Designing a minibinder against a mycobacterial methylase

A tryptophan sits at the start of a short helix on our target, a methylase from Mycobacteriales, on a surface that mixes small hydrophobic side chains with arginines and a few acids. Facing it is a helical minibinder of 85 residues. Every structure here is predicted, and every verdict on binding is computed from those models rather than measured.

The target sequence: MTAAPAGVYRPQQDSQLLIDAVTAGGPLRGRRVADLGTGSGVVAIAAAGLGGTVTAFDVCPNAVRCARAQVAAADAAVDVRLGSWTRALEFAPFDLVLSNPPYVPVLTDPDDAEIPASAGPPVSWDGGADGRRMLDPLCAAAPDLLSDGGTLFVVQSSLAGAEESLRRLVNAGLRAEIIATKSIPFGPVLSSQARALESAGRLALGRRSERLVVIRADKP

The starting binder, our first working design: MRRRRRWRELRDEILRKIEEKFERGEIDEPDEVLIEFLFFMEVIDKIEDVGEDRSPEEFLKVMADFLRSKGVSEEKIERLLRLLE

Predicted complex (target, then binder):
């Protein structure tokens, strides 16, 4: 999917940054892996390609159907299930938990014409006013999802509060750090929020680039 | 511990029922009702008041009230409740 429909499409750079972090950790043979908020399944498929036993979760029924089709096309060892981190807890513990959660701060309702279909439904990108609608529950659940010695990788924009995620993960008993960053231009969803973010003092006037971060959290 | 286990057991049973119906093709298309219901299930363990004893009927009432607060129509709420039967 390389064409730019109507000049706008959802960036794949956050998923790729997460995949790069997972790949840098080496093979996953014998490891139980969860992918939370799997969307199209791209991260889960990559983890399965490294030998992981992957269970992928999404609350959106259409995302589950899409991910299952992608998994079948790739002949990947991924079990895709309807659910959230709550359902994932029933399969816990996992040696590795991966998530590209919805983290976009949404202060105003975007015009439907501004958001291309490739961005997915709002549940796939809407992180609430502070961007933390899913990040906070994920940080809180992380210790219960992880095996002893297990690792969480989560990707987010710094606009959703990278320091807050670190603080919450440390307060939950994990050793957490930012292990990768990348500056990218705003995608269409975040562009739709830029003026509201400026007015709220949360974005420097005129800034239209964001810093993606991957946070690693380890359970001792 | 009895109260928290009952609440979580009911939640888990409902989630498994929804997944089973999804697998059988009895949930054709996702809509805002189902997505908001699943989101409610994500937050329910964080609400201290949920630790009180509740019957399945009381649980479903709390769920329905939450969906109403999100602007979901009574028709869609009733459809979800029938799906959970």

Q: What happens with E23Y, in the binder's first helix?

A: The modelled interface deteriorates sharply. Binder E23 forms a salt bridge with target R68, and with tyrosine there the binder can no longer be placed reliably. Losing the charge pair, adding a bulky ring, or both may be responsible. We keep the glutamate.

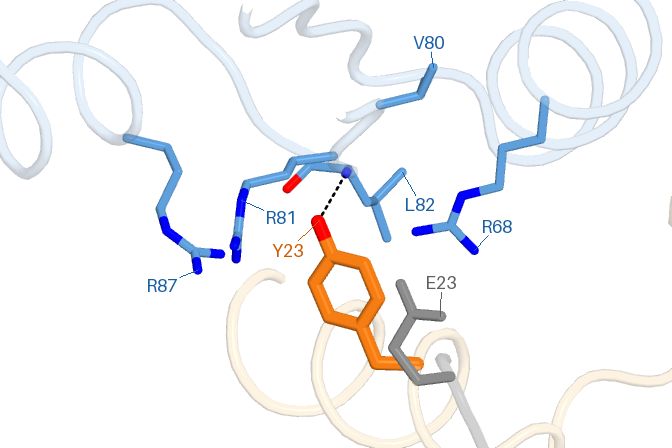
E23Y, with the old side chain in gray, the new one in orange, and target residues including R68, R81 and R87 in blue. In every panel, a dashed line is a polar contact in that particular model; the discussion ignores those that don't recur across predictions.

Q: How does L15H, in the same helix, compare?

A: It performs about the same in silico. Histidine rests against target R87 just as leucine does, which suggests that this contact tolerates some polarity. With nothing gained, the working design keeps L15.

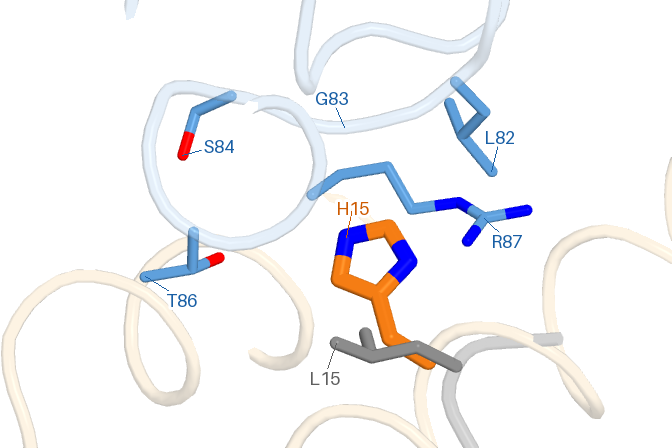
L15H beside target S84, T86 and R87.

Q: What about P30D, in the loop after that helix?

A: The modelled interface is essentially unchanged. Neither proline nor aspartate makes lasting contact with the target, so the added charge apparently finds no partner. The binder keeps P30.

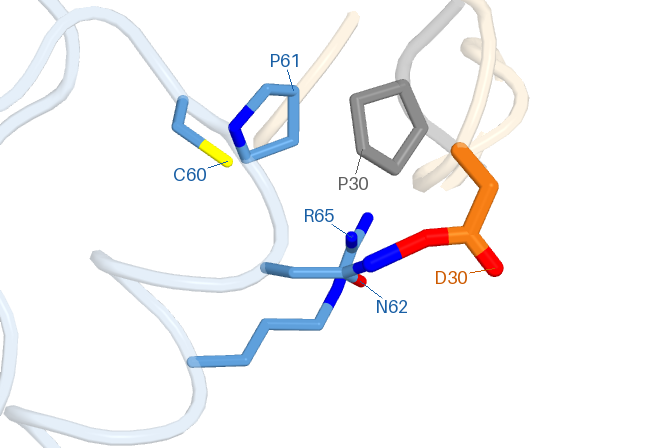
P30D with target C60, P61, N62 and R65.

Q: And E29D, one step back along the loop?

A: This candidate is level with the working design in silico. Neither acid engages the target. The binder does shift, bringing its P30 against target C60 and drawing its L38 off target L82, and these effects may offset each other. We leave the change behind.

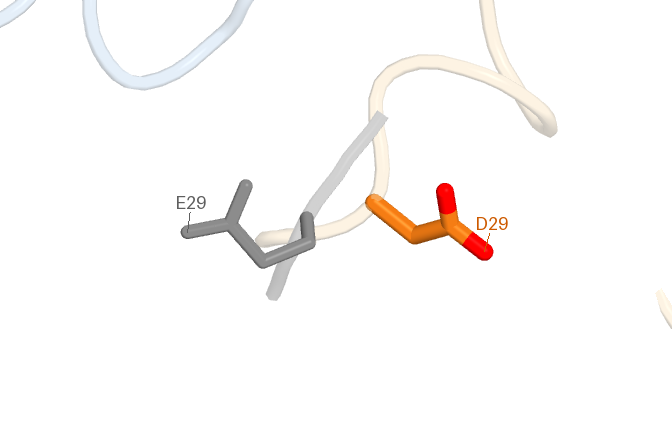
E29D, with the old binder laid onto the new pose and no target residue near enough to draw.

Q: What does L38F do in the second helix?

A: The candidate is expected to be a stronger binder. Leucine lies against target V59 and L82, and phenylalanine covers the same hydrophobic patch while reaching target G83. Elsewhere, binder E36 gains a salt bridge to target R133, so the benefit could come from the ring, the charge pair or both. F38 enters the working design.

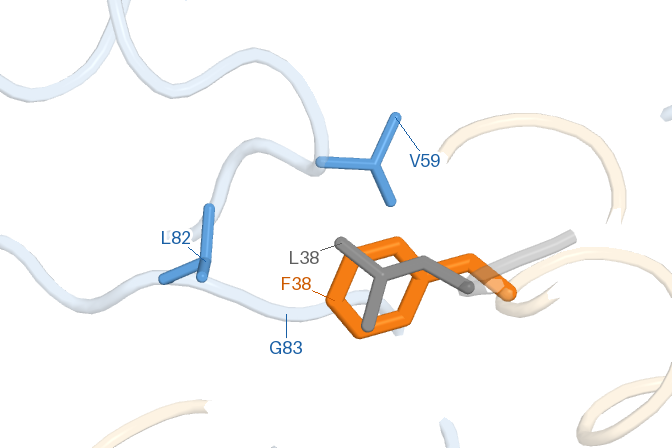
L38F beside target V59, L82 and G83.

Q: A turn further along, what follows from E42K?

A: The candidate underperforms badly in silico. Binder E42 hydrogen bonds to target S84 and nestles against S84, W85 and T86. With lysine, the prediction finds no dependable arrangement for the complex. The start of a helix exposes backbone NH groups that welcome a carboxylate, so a positive charge is probably a poor match here. E42 stays.

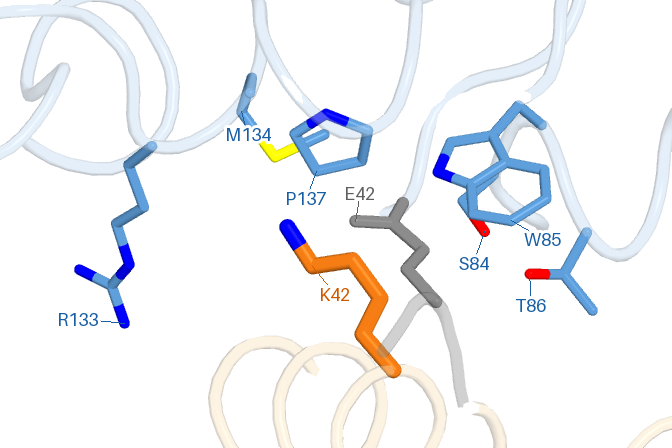
E42K with target S84, W85, T86 and R133.

Q: Back at binder position 38, how does F38W fare?

A: The modelled interface deteriorates. Tryptophan retains target V59, L82 and G83 and also reaches R87. However, binder D12 and R16 both lose target E90, and binder E42 loses target T86. The larger ring may gain its local contact by disturbing the fit elsewhere. We keep F38.

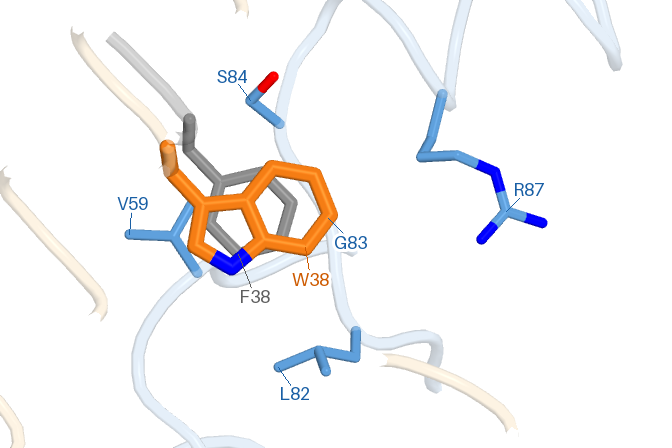
F38W among target V59, L82, G83 and R87.

Q: What would you expect from R8F, early in the first helix?

A: A weaker binder is predicted. Neither side chain holds a contact with the target, so there is no direct explanation. Binder D12 does part from target E90, and binder E42 from target T86, which hints at an indirect effect. R8 remains.

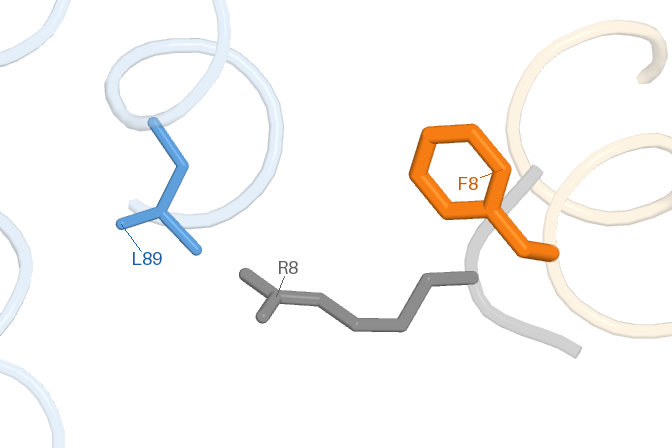
R8F shown with target L89.

Q: What comes of R16A, in the middle of that helix?

A: It underperforms the working design in silico. Binder R16 makes a salt bridge with target E90, whereas the short, neutral alanine stays out of contact. Binder D12 also slips from E90, and binder E42 from target T86. The missing charge pair is the likeliest cause, and we retain R16.

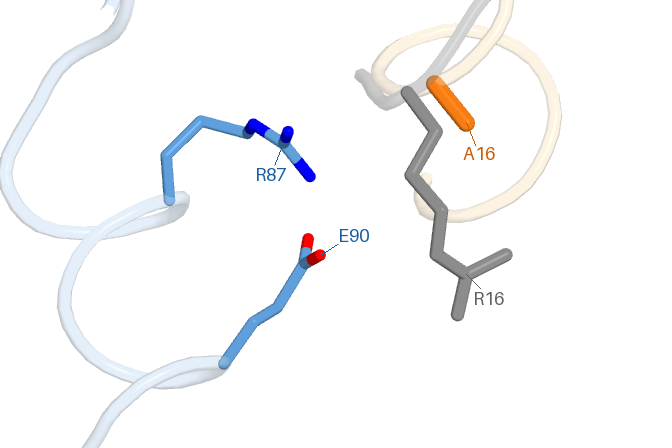
R16A opposite target R87 and E90.

Q: How does the loop change I27D turn out?

A: We expect a weaker binder. Isoleucine has no consistent target partner, while aspartate forms a salt bridge with target R65. Binder I35 also gains target V59, and binder E42 a hydrogen bond to target T86. But along the first helix, D12 and R16 lose target E90 and L15 loses target T86. The new interactions seem to cost more than they return, so I27 stays.

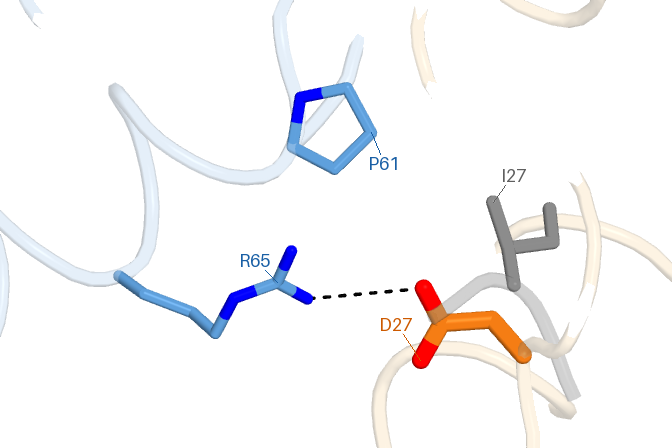
I27D near target P61 and R65.

Q: Returning to the first helix, what does R16Q give?

A: The modelled interface deteriorates. Glutamine hydrogen bonds to target R87 in place of arginine's salt bridge to target E90, and binder L15 comes away from target T86. Taken with the alanine result, this suggests that the position needs arginine's charge or reach, and that polarity alone is insufficient. We keep R16.

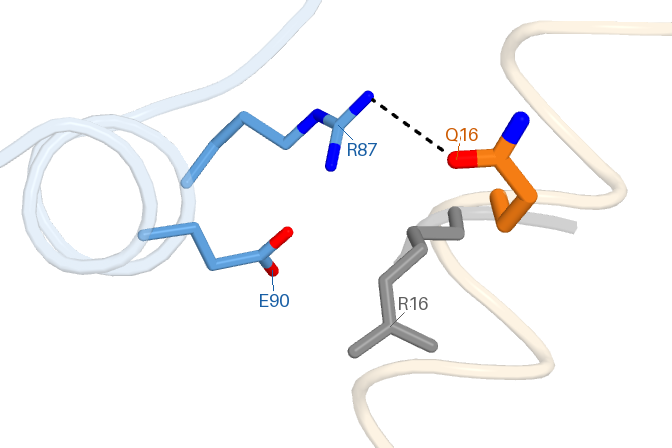
R16Q opposite target R87 and E90.

Q: What is the effect of I35D, in the second helix?

A: The candidate is expected to be a much weaker binder. Binder I35 sits against target V123, and with aspartate the complex cannot be modelled with any assurance. Pressing a carboxylate against a nonpolar side chain strips away its water without offering a partner, which plausibly explains the loss. I35 is retained.

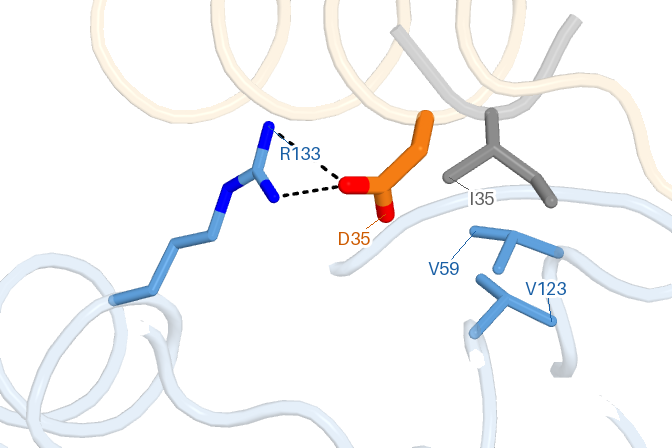
I35D with target V59, V123 and R133.

Q: Where does D12K, in the first helix, leave us?

A: The modelled interface improves. Binder D12 touches target E90, putting negative charges close together. Lysine keeps the contact with the opposite charge, probably turning a repulsion into an attraction. The working design now carries K12 along with F38.

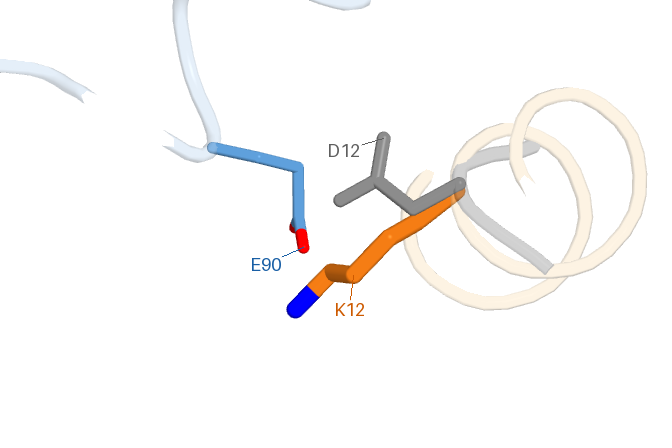
D12K beside target E90.

Q: And next door, what about R11K?

A: This change underperforms in silico. Binder R11 leans on target T86, and lysine fails to sustain that contact. Binder L15 also loses T86 and binder F39 loses target M134, although binder K70 moves away from the like charge of target R133. Since the change preserves charge, arginine's length or flat tip is probably what matters. R11 stays.

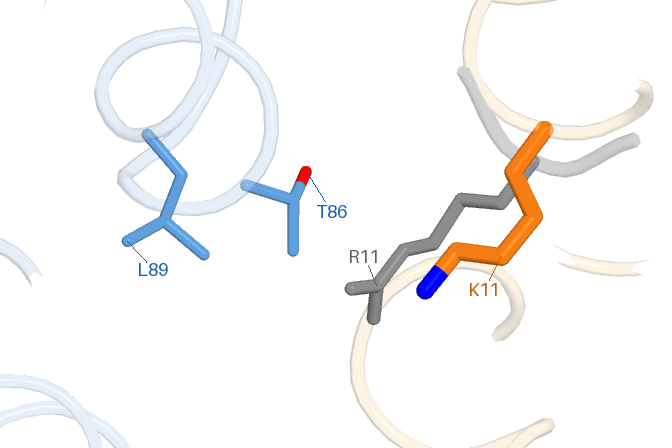
R11K near target T86 and L89.

Q: In the second helix again, how does F38H do?

A: It is expected to give a weaker binder. Histidine still meets target V59 and L82 but no longer reaches G83. Binder E42 gains target M134 and binder K70 draws back from target R133, yet neither appears to compensate. A polar ring probably suits this hydrophobic patch less well, and we set the change aside.

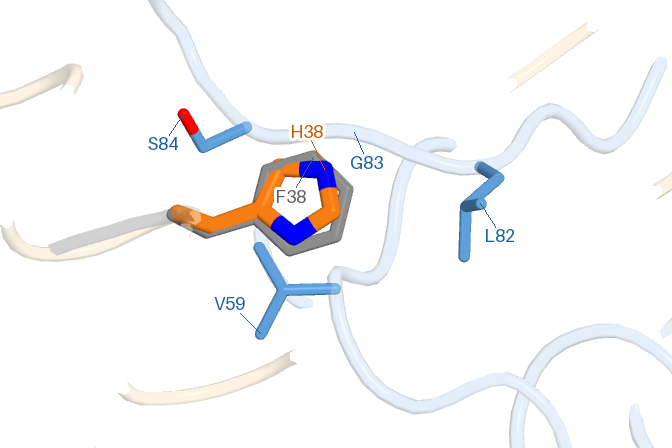
F38H among target V59, L82, G83 and S84.

Q: What happens with F38L, which restores the starting residue?

A: The candidate outperforms the working design in silico, and we adopt it. Leucine holds target V59 and L82 and gives up G83, as histidine does, so that contact seems dispensable. Binder D31 now touches target P61 and forms a salt bridge with target R65, while binder I35 gains target C60. In exchange, binder L15, F22 and E36 lose target T86, R65 and R133, respectively. Phenylalanine is thus preferred alongside binder D12 and leucine alongside K12. The binder may settle differently in each case, but the contacts do not clearly explain the reversal.

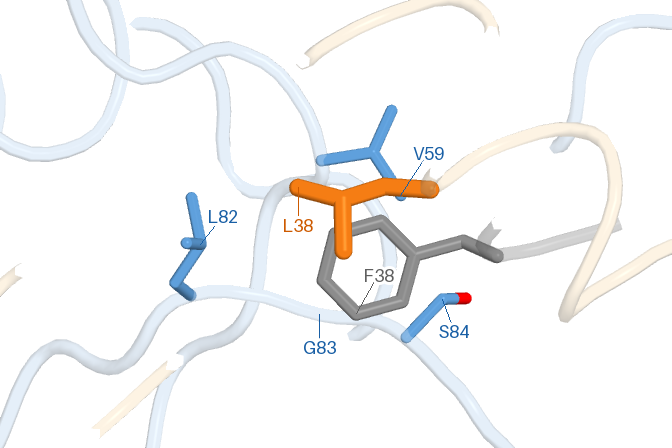
F38L among target V59, L82, G83 and S84.

The best design overall is this last candidate: MRRRRRWRELRKEILRKIEEKFERGEIDEPDEVLIEFLFFMEVIDKIEDVGEDRSPEEFLKVMADFLRSKGVSEEKIERLLRLLE

With position 38 back at leucine, it differs from the start only by D12K. It is expected to be a much stronger binder than the starting design, and its interface is predicted with confidence.

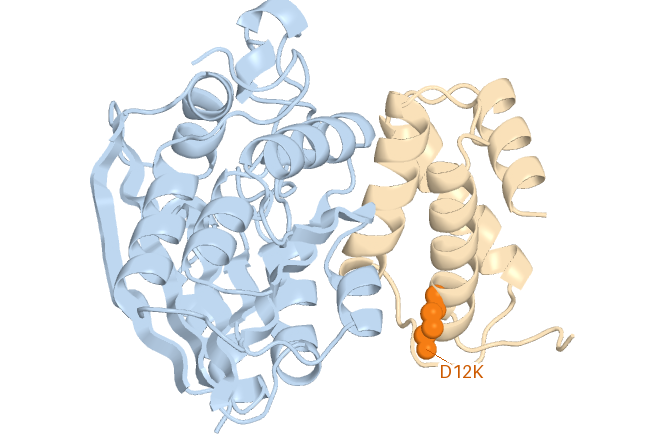
The whole final complex, with the target in pale blue, the binder in pale orange and the side chain changed by D12K as orange spheres.

So what does this target want from a binder? Along the binder's first helix, the predictions favor complementary charges: K12 and R16 facing target E90, and E23 facing target R68. They also prefer arginine to lysine at binder position 11, against target T86. Along the second helix they favor hydrophobic I35 against target V123, leucine or phenylalanine at 38 over target V59 and L82 (leucine when K12 is present), and glutamate at 42, which in the final model hydrogen bonds to the backbone of target S84, W85 and T86.

Other supporting positions appear in that model but remain untested. Binder E19 pairs with target R81 and R87, binder D31 with target R65, and binder K46 with target D130 and D136. The aromatic ring of binder F22 covers target P61, V64 and L82, and that of binder F39 covers target P102, V123, R133 and M134.

The predictions argue most strongly against tyrosine at binder position 23, aspartate at 35 and lysine at 42. They also disfavor an acid at 12, neutral replacements at 16, an oversized or polar ring at 38, phenylalanine at 8 and aspartate at 27. In these models, a new local contact does not pay when the first helix loses its hold on target E90.